# Fitting a minibinder to the recombination protein NinB

A tryptophan, with its broad aromatic ring, is the landmark of this site on the recombination protein NinB. Around it lie helices, strand residues and a loop, and a 72-residue minibinder is set against them. Nothing here was made or assayed, so every structure and outcome is a prediction.

Target sequence: MTDIDLPGEGDTWRTIAQNRYQWPILHAWAKQKQWPINGEMMWITAEDYKDILTAAFEKETNPRIAKGYDGGIVMLGRRTSKYGKKKFAEWIEWLNAATAVTGIKVPASRWQWDEAA

Starting binder: DNNMTLKEAIKKSSDFLNSKEIKKASRKELLKRYAAFSLFYMESVAMGKASDEDIKKAEKVFKIFEKLLKKK

The predicted pose of the binder on its target:
């Protein structure tokens, strides 16, 4: 068995943990808040919210991302797995603030506690 | 959108940013107000309720928030 140049577990683990942290929040958004599409409030996916909210976090002031056509999302989001540690922490801080303002409730993640039970 | 227009949201944020309250505002409070304004702005644009004039004014508000958050 040969094993050469495996990715460092710390980098892979860090990236997975960071993205895992944001997705529970984004799924709560998808369940609890509608977004206007062509003037109508519609339910959209967590992936759609990632695109919308990263554009808001990155201070994208071009409103093209907010005007959907044909029922599609026209947002160009960011790949948060490409954020460095500092930027990802800032993104989560912003996302938590935005979540608190909307009143969206994020379920506590107790994966480790549930597994221990 | 409780009958608030983007123009009114801009005024509310501007009043806060020019008030004495800004001296006492924590980073967390600034960030909450920034996120609230950003979300309202995005929703207003998505609903077609944002004029070009108000979009330009909102950009100035964003820049002020950014500057303050960098200092914290």
């Amino acid at each position: 068995m040969t094993d050469i140049d495996l990715p460092g577990e710390g980098d892979t683990w860090r990236t997975i943990a960071q993205n895992r942290y944001q997705w529970p929040i984004l799924h709560a958004w998808a369940k609890q808040k509608q977004w206007p599409i062509n003037g109508e409030m519609m339910w959209i996916t967590a992936e759609d919210y990632k695109d919308i909210l990263t554009a808001a976090f990155e201070k994208e002031t071009n409103p093209r991302i907010a005007k959907g056509y044909d029922g599609g999302i026209v947002m160009l989001g960011r790949r948060t797995s490409k954020y460095g540690k500092k930027k990802f922490a800032e993104w989560i801080e912003w996302l938590n603030a935005a979540t608190a303002v909307t009143g969206i409730k994020v379920p506590a993640s107790r994966w480790q506690w549930d597994e221990a039970a | 959108d409780n009958n608030m227009t983007l123009k009114e949201a801009i005024k509310k944020s501007s009043d806060f940013l020019n008030s004495k309250e800004i001296k006492k505002a924590s980073r967390k409070e600034l960030l909450k107000r920034y996120a609230a304004f950003s979300l309202f702005y995005m929703e207003s644009v998505a609903m077609g309720k944002a004029s070009d004039e108000d979009i330009k004014k909102a950009e100035k508000v964003f820049k002020i928030f950014e500057k303050l958050l960098k200092k914290k």

The binder's third helix supplies most of the initial contacts, including those with that tryptophan, W94. Each step modifies the incumbent, the best design so far, and is compared with it. Substitutions are always in the binder.

## The third helix against the target's tryptophans

Step 1 is Y34R+S38K+L39M. Binder Y34 lies against target K59 and W94, S38 grazes W94, and L39 meets W29 and A98. The combination likely leaves complex formation about unaffected. M39 reaches target W29, W35 and L53 and K38 finds A56, but R34 only brushes its partners and binder L31 loses W94 and A97. Gains may offset losses.

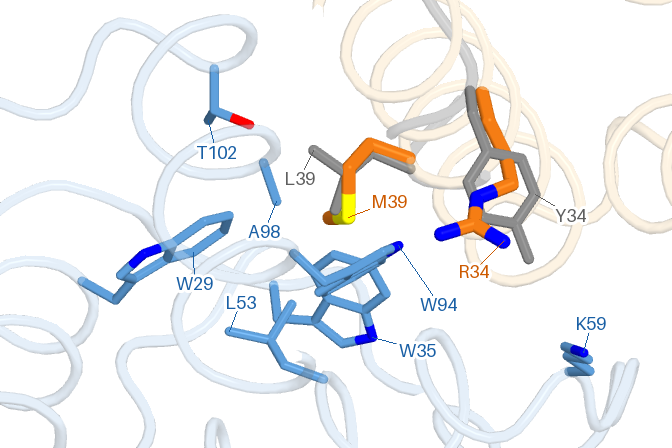
L39M and Y34R near target W29, W35, K59 and W94, with old side chains gray, new ones orange and target residues blue. These views use one predicted model apiece and draw its polar contacts as dashes; some don't hold up in repeat predictions, and the text doesn't count them.

Step 2 is A35L+E43R. Binder A35 nestles against target W94, A97 and A98, while E43 touches W35 and forms a salt bridge with K33. According to the prediction, the pair makes the binder far worse at holding the target. No reliable complex emerges. Leucine may crowd the alanine's niche, or arginine may repel target K33.

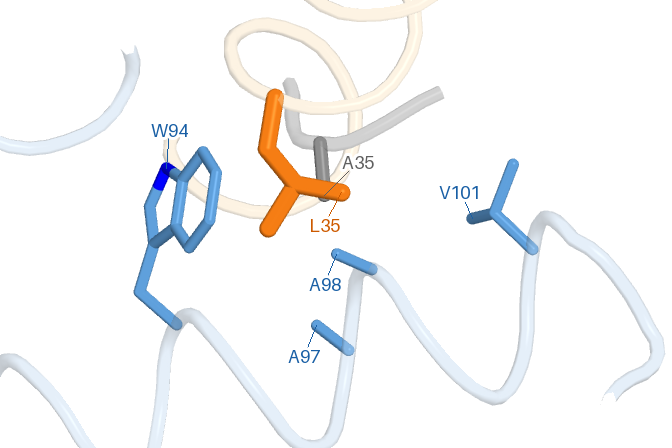
A35L beside target W94, A97, A98 and V101.

Step 3 is K32L+M42V. Binder K32 skims target A97, A100 and V101, and M42 contacts W35, A56 and I65. All told, the variant is predicted to bind about as before. L32 settles onto target A97 and V101 while the shorter V42 keeps only A56, perhaps an even trade of nonpolar contact.

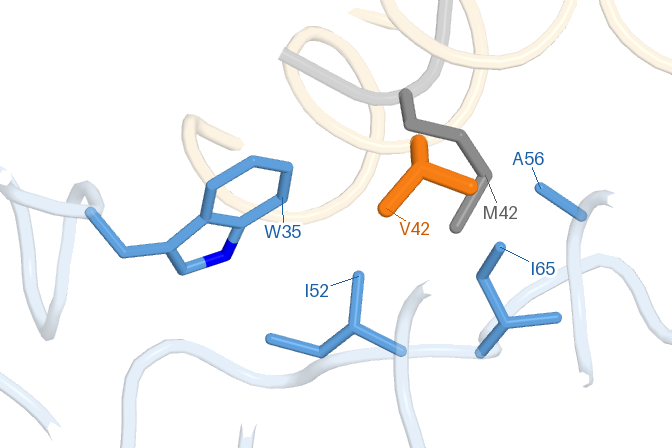
M42V among target W35, I52, A56 and I65.

Step 4 is S38M+L39H+I55V. Binder S38 grazes target W94, L39 rests on W29 and A98, and I55 has no lasting contact. Checked in silico, this looks like a major downgrade, without a dependable pose. Polar histidine may suit leucine's greasy surroundings poorly, though any of the three could be responsible.

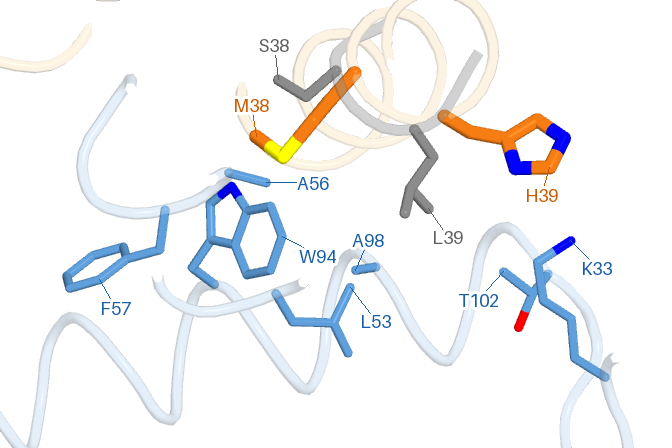
L39H and S38M overlaid on the earlier pose, near target L53, A56, W94 and A98.

Step 5 is R27F+L31K+A46R. Binder R27 pairs with target E93, L31 covers E93, W94 and A97, and A46 touches W35 and P36. The set likely disfavors complex formation strongly. Its placement is uncertain, plausibly because it removes a salt bridge and puts charges at two packing positions.

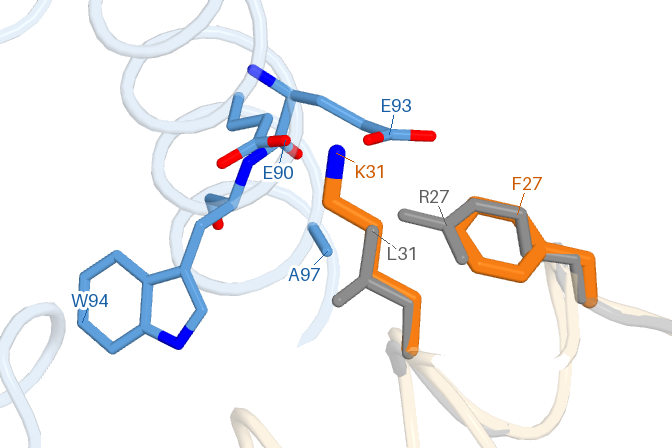
L31K and R27F overlaid on the earlier pose, near target E90, E93, W94 and A97.

## The two ends of the contact helix

Step 6 is A46I alone, replacing the methyl group that touches target W35 and P36. According to the prediction, it makes the binder better at holding the target, and the variant becomes the incumbent. I46 now meets target I52 and I65, suggesting that its branched side chain fills hydrophobic space beyond alanine's reach. Among other shifts, binder Y41 gains a hydrogen bond to the target E60 backbone, while M42 leaves W35 and I65.

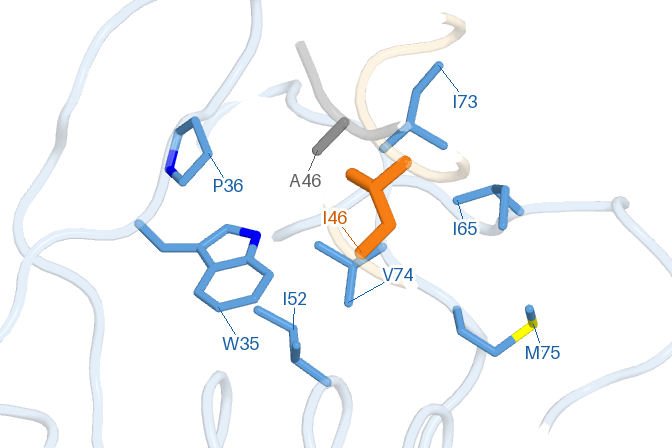
A46I among target W35, P36, I52 and I65.

Step 7 is K32Y+I64R. Binder K32 now lies against target V101, and I64 makes no regular contact. All told, the variant is predicted to bind more strongly, and both substitutions carry forward. Y32 spreads across target A97, A100 and V101, small nonpolar residues that a flat ring can cover. R64 stays off the target, but its contribution cannot be separated from the tyrosine's.

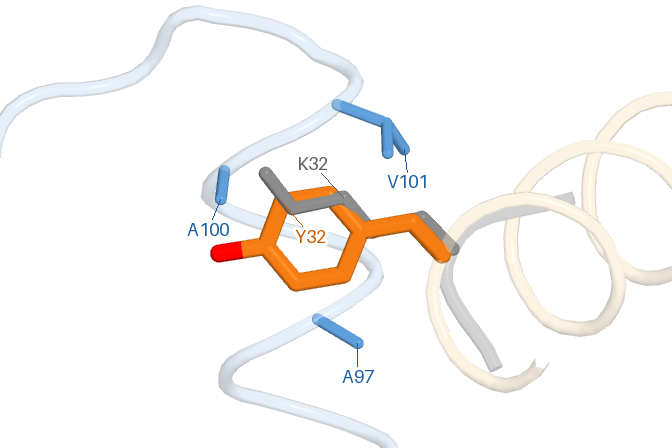
K32Y beside target A97, A100 and V101.

Step 8 is A35K+I46L. Binder A35 sits against target W94, A97 and A98, and I46 against I52 and I65. Checked in silico, this looks like a steep downgrade, with no trustworthy pose. A long, charged lysine probably fits the alanine's niche badly, although leucine's different branching may also matter.

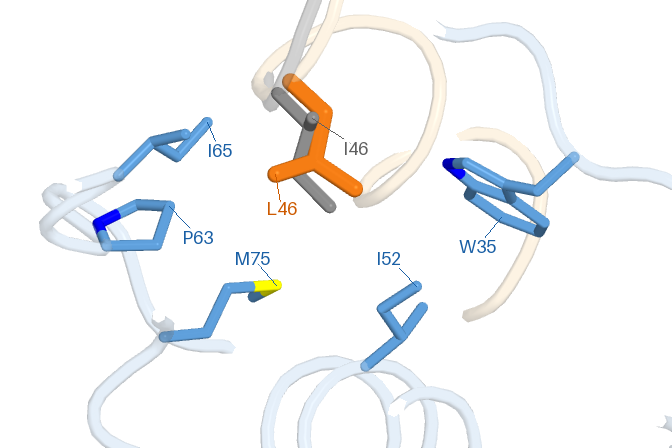
I46L overlaid on the earlier pose, near target W35, I52, P63 and I65.

## The middle of the interface and its flanks

Step 9 is Y34K+M42I. Binder Y34 hydrogen-bonds to target K59 and touches W94, while M42 spans A55, A56, E60 and P63. The pair likely leaves complex formation much as it was, so the incumbent stays. K34 finds no steady partner, and I42 retains only the target alanines. The lost contacts may therefore be dispensable.

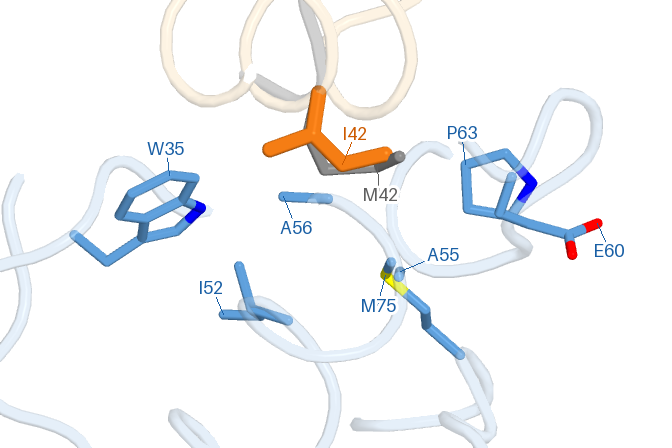
M42I near target A55, A56, E60 and P63.

Step 10 is S38L+E43M. Binder S38 contacts target W94, and E43 lies on W35 and P36. According to the prediction, the pair makes the binder much worse at holding the target. Yet both new residues keep those partners, and L38 adds target K59. The contacts do not explain the drop.

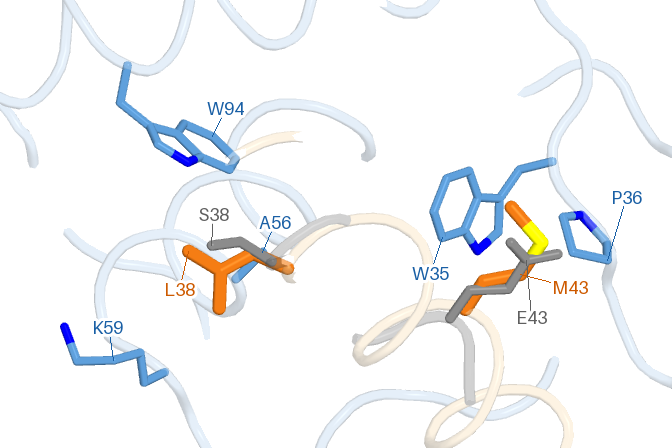
S38L and E43M near target W35, P36, K59 and W94.

Step 11 is L39R+M42Q+V45I. Binder L39 meets target W29 and A98, M42 covers A55, A56, E60 and P63, and V45 touches P63. All told, the variant is expected to bind far more weakly. No convincing arrangement appears, perhaps because arginine and glutamine would have to shed water to occupy largely nonpolar sites.

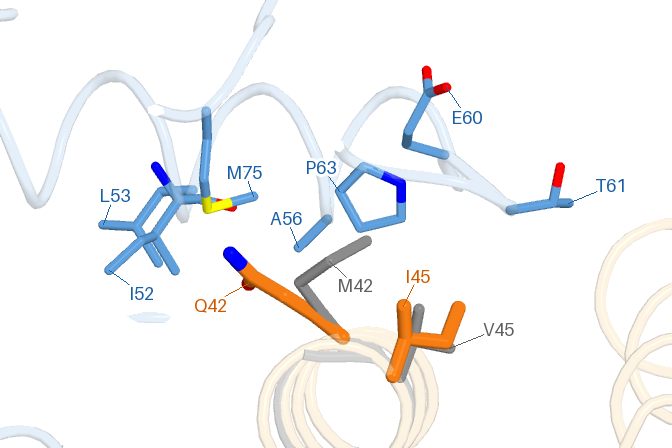
M42Q and V45I overlaid on the earlier pose, near target A56, E60 and P63.

Step 12 is L31Y+S38V+M47G. Binder L31 touches target E93 and A97, S38 touches W94, and M47 touches P36. Checked in silico, this looks like a severe downgrade, and the pose is unresolved. Tyrosine could be too bulky here, or flexible glycine could loosen the helix.

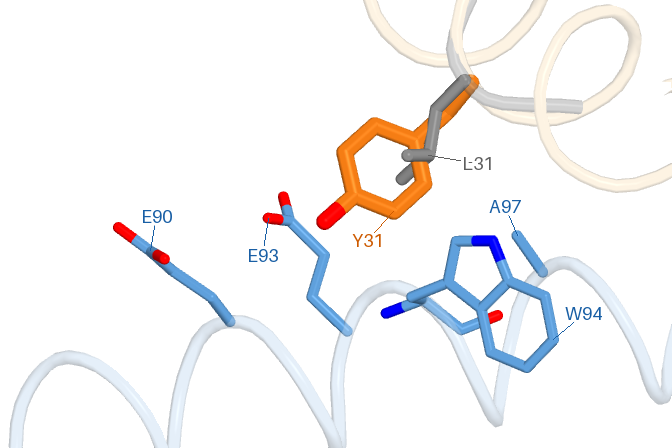
L31Y overlaid on the earlier pose, near target E93, W94 and A97.

## The target's loop and the binder's periphery

Step 13 is E66D, shortening the binder side chain that forms a salt bridge with target K59. It likely disfavors complex formation. The bridge survives and binder Y34 gains packing on K59, so the contacts give no clear cause. Aspartate's shorter reach or lower helix propensity may be the cost.

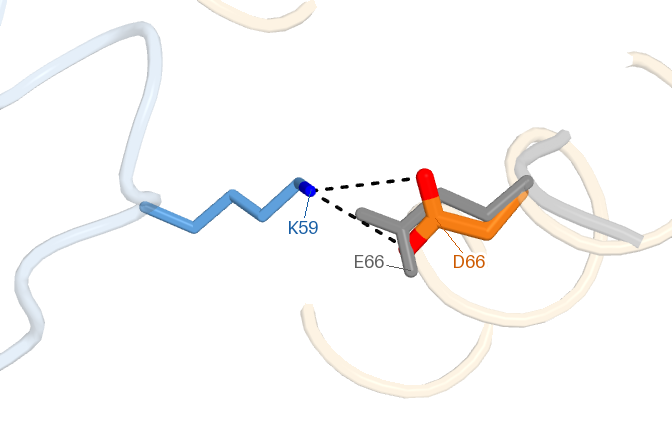
E66D beside target K59.

Step 14 is I22G+M42I+E59Q. Binder M42 contacts target A55, A56, E60 and P63, while I22 and E59 have no steady partners in the incumbent. According to the prediction, the trio makes the binder better at holding the target, and all three carry forward. Binder Q59 hydrogen-bonds to the target K59 backbone, while Y34 loses its bond to that residue. I42 packs on target A55 and A56, S38 also reaches A56, and G22 makes no contact. Glutamine can donate a hydrogen bond where charged glutamate cannot, which may help, but no substitution is isolated.

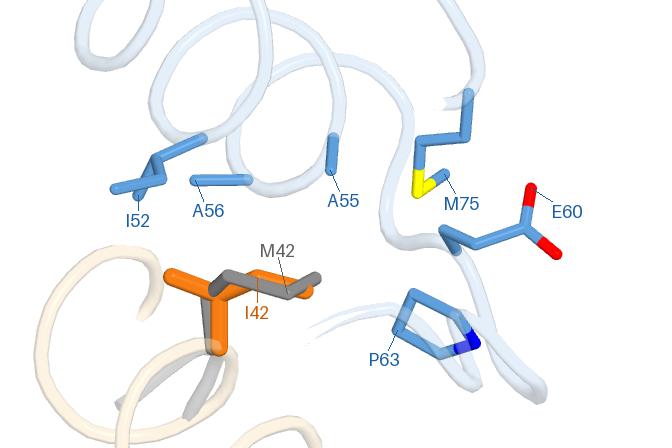
M42I near target I52, A55, A56 and P63.

Step 15 is R33N+E53K+K57Q, at binder positions without lasting target contact. All told, the variant is predicted to bind about the same. The new residues also stay clear of the target, which probably explains the tolerance despite small packing shifts elsewhere.

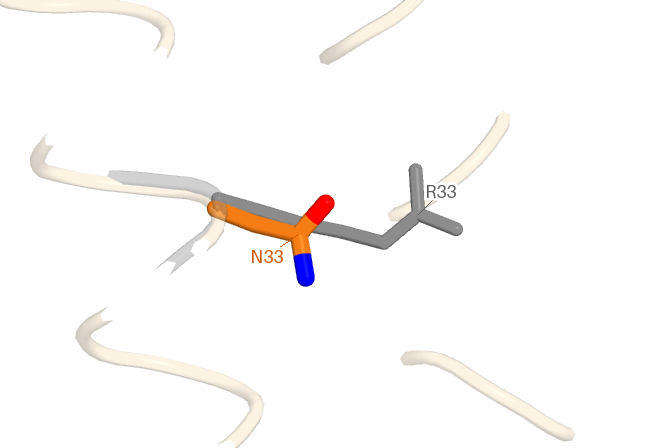
R33N, with no target residue close enough to draw.

Step 16 is Y34K alone, removing a binder ring that rests on target W94. Checked in silico, it looks like a wash. K34 sits near the like charge of target K59, and binder L31 loses A97. As steps 1 and 9 hinted, this tyrosine seems to contribute little.

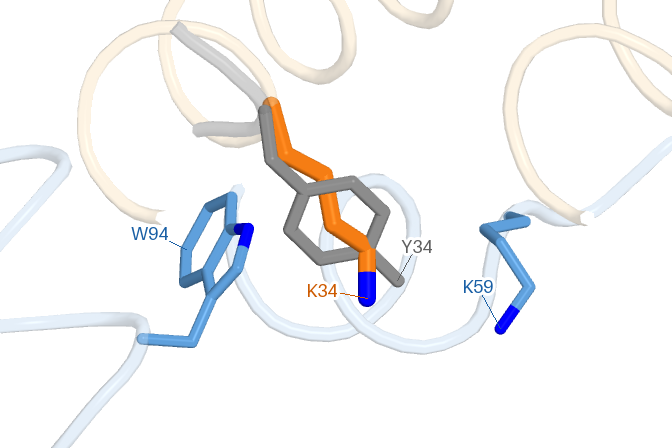
Y34K near target K59 and W94.

Step 17 is S51T+E53K, at a binder loop position and a nearby helix position, neither engaging the target. The pair likely leaves complex formation unaffected. Both replacements remain out of contact, so presumably even the charge reversal matters little.

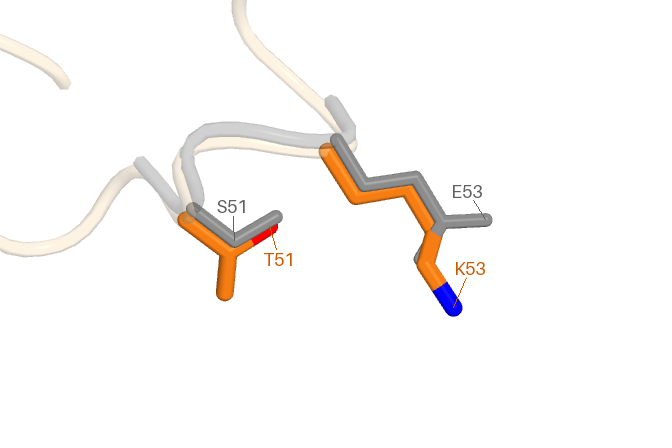
S51T and E53K, with no target residue close enough to draw.

## The alanine surfaces and target I52

Step 18 is I42L+I46G. Binder I42 lies on target A55 and A56, and I46 on I52. According to the prediction, the pair makes the binder worse at holding the target. L42 extends to target I52 and P63, but G46 has no steady contact. The leucine apparently cannot make up for the missing side chain, consistent with step 6.

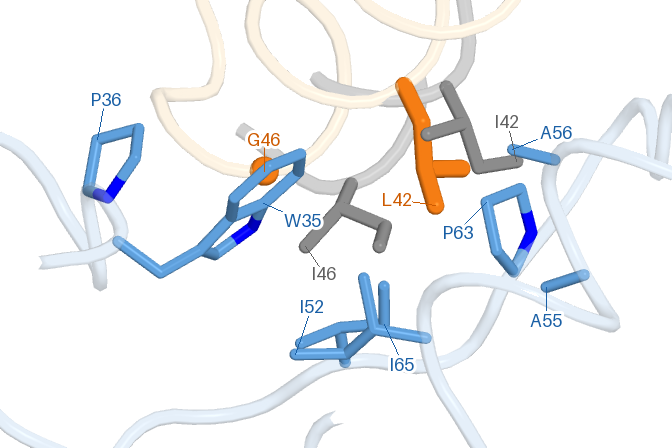
I42L and I46G near target I52, A55, A56 and P63.

Step 19 is A35V+S38G+F62E. Binder A35 contacts target W94, A97 and A98, S38 contacts A56 and W94, and F62 lies against K59. All told, the variant is expected to bind much more weakly. V35 and E62 keep their partners, while G38 only grazes target A56. Lost packing at 38, crowding at 35, a weakened helix or the missing phenylalanine ring could each contribute.

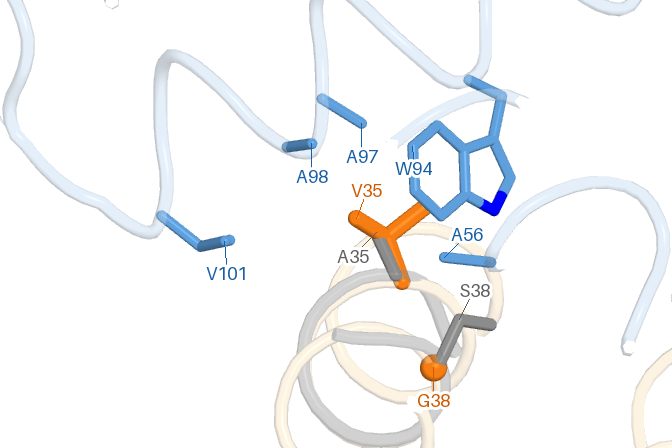
A35V and S38G near target A56, W94, A97 and A98.

## What the site asks of a binder

The best design is the step 14 variant, carrying I22G+K32Y+M42I+A46I+E59Q+I64R. It is predicted to bind far better than the start, with a confidently modelled interface.

Final binder: DNNMTLKEAIKKSSDFLNSKEGKKASRKELLYRYAAFSLFYIESVIMGKASDEDIKKAQKVFKRFEKLLKKK

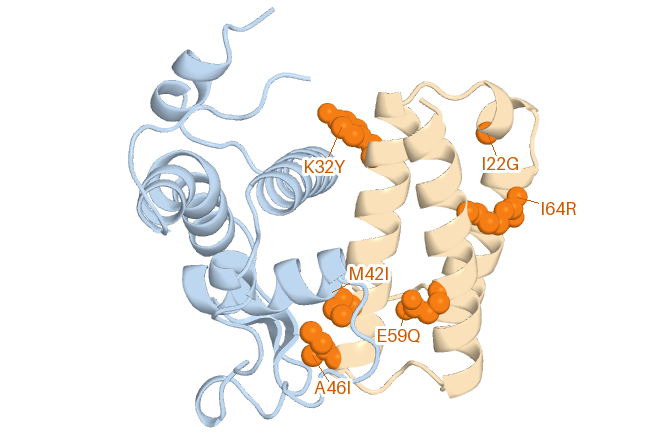
The final complex, with the target pale blue, the binder pale orange and side chains changed from the start as orange spheres.

The predictions favor a largely nonpolar face on the binder's third helix. The clearest gain is isoleucine at 46, against target I52. The best design also places tyrosine at 32 over target A97, A100 and V101, leucine at 31 on E93 and A97, and leucine at 39 on W29 and A98. Alanine appears to suit 35, beside target W94, since every larger replacement belonged to a much poorer variant, though always alongside other substitutions. Methionine and isoleucine both serve at 42, over target A55 and A56.

Around this face, the favored design pairs binder R27 with target E93, and hydrogen-bonds Y41 and Q59 to the backbone of the target's loop. Position 66 prefers glutamate to aspartate opposite target K59. Position 34 tolerates change, as do the noncontacting positions 33, 51, 53 and 57.

With less certainty, because the substitutions came in groups, the predictions argue against bulk at 35, polar or charged side chains at 39, and glycine within the contact helix.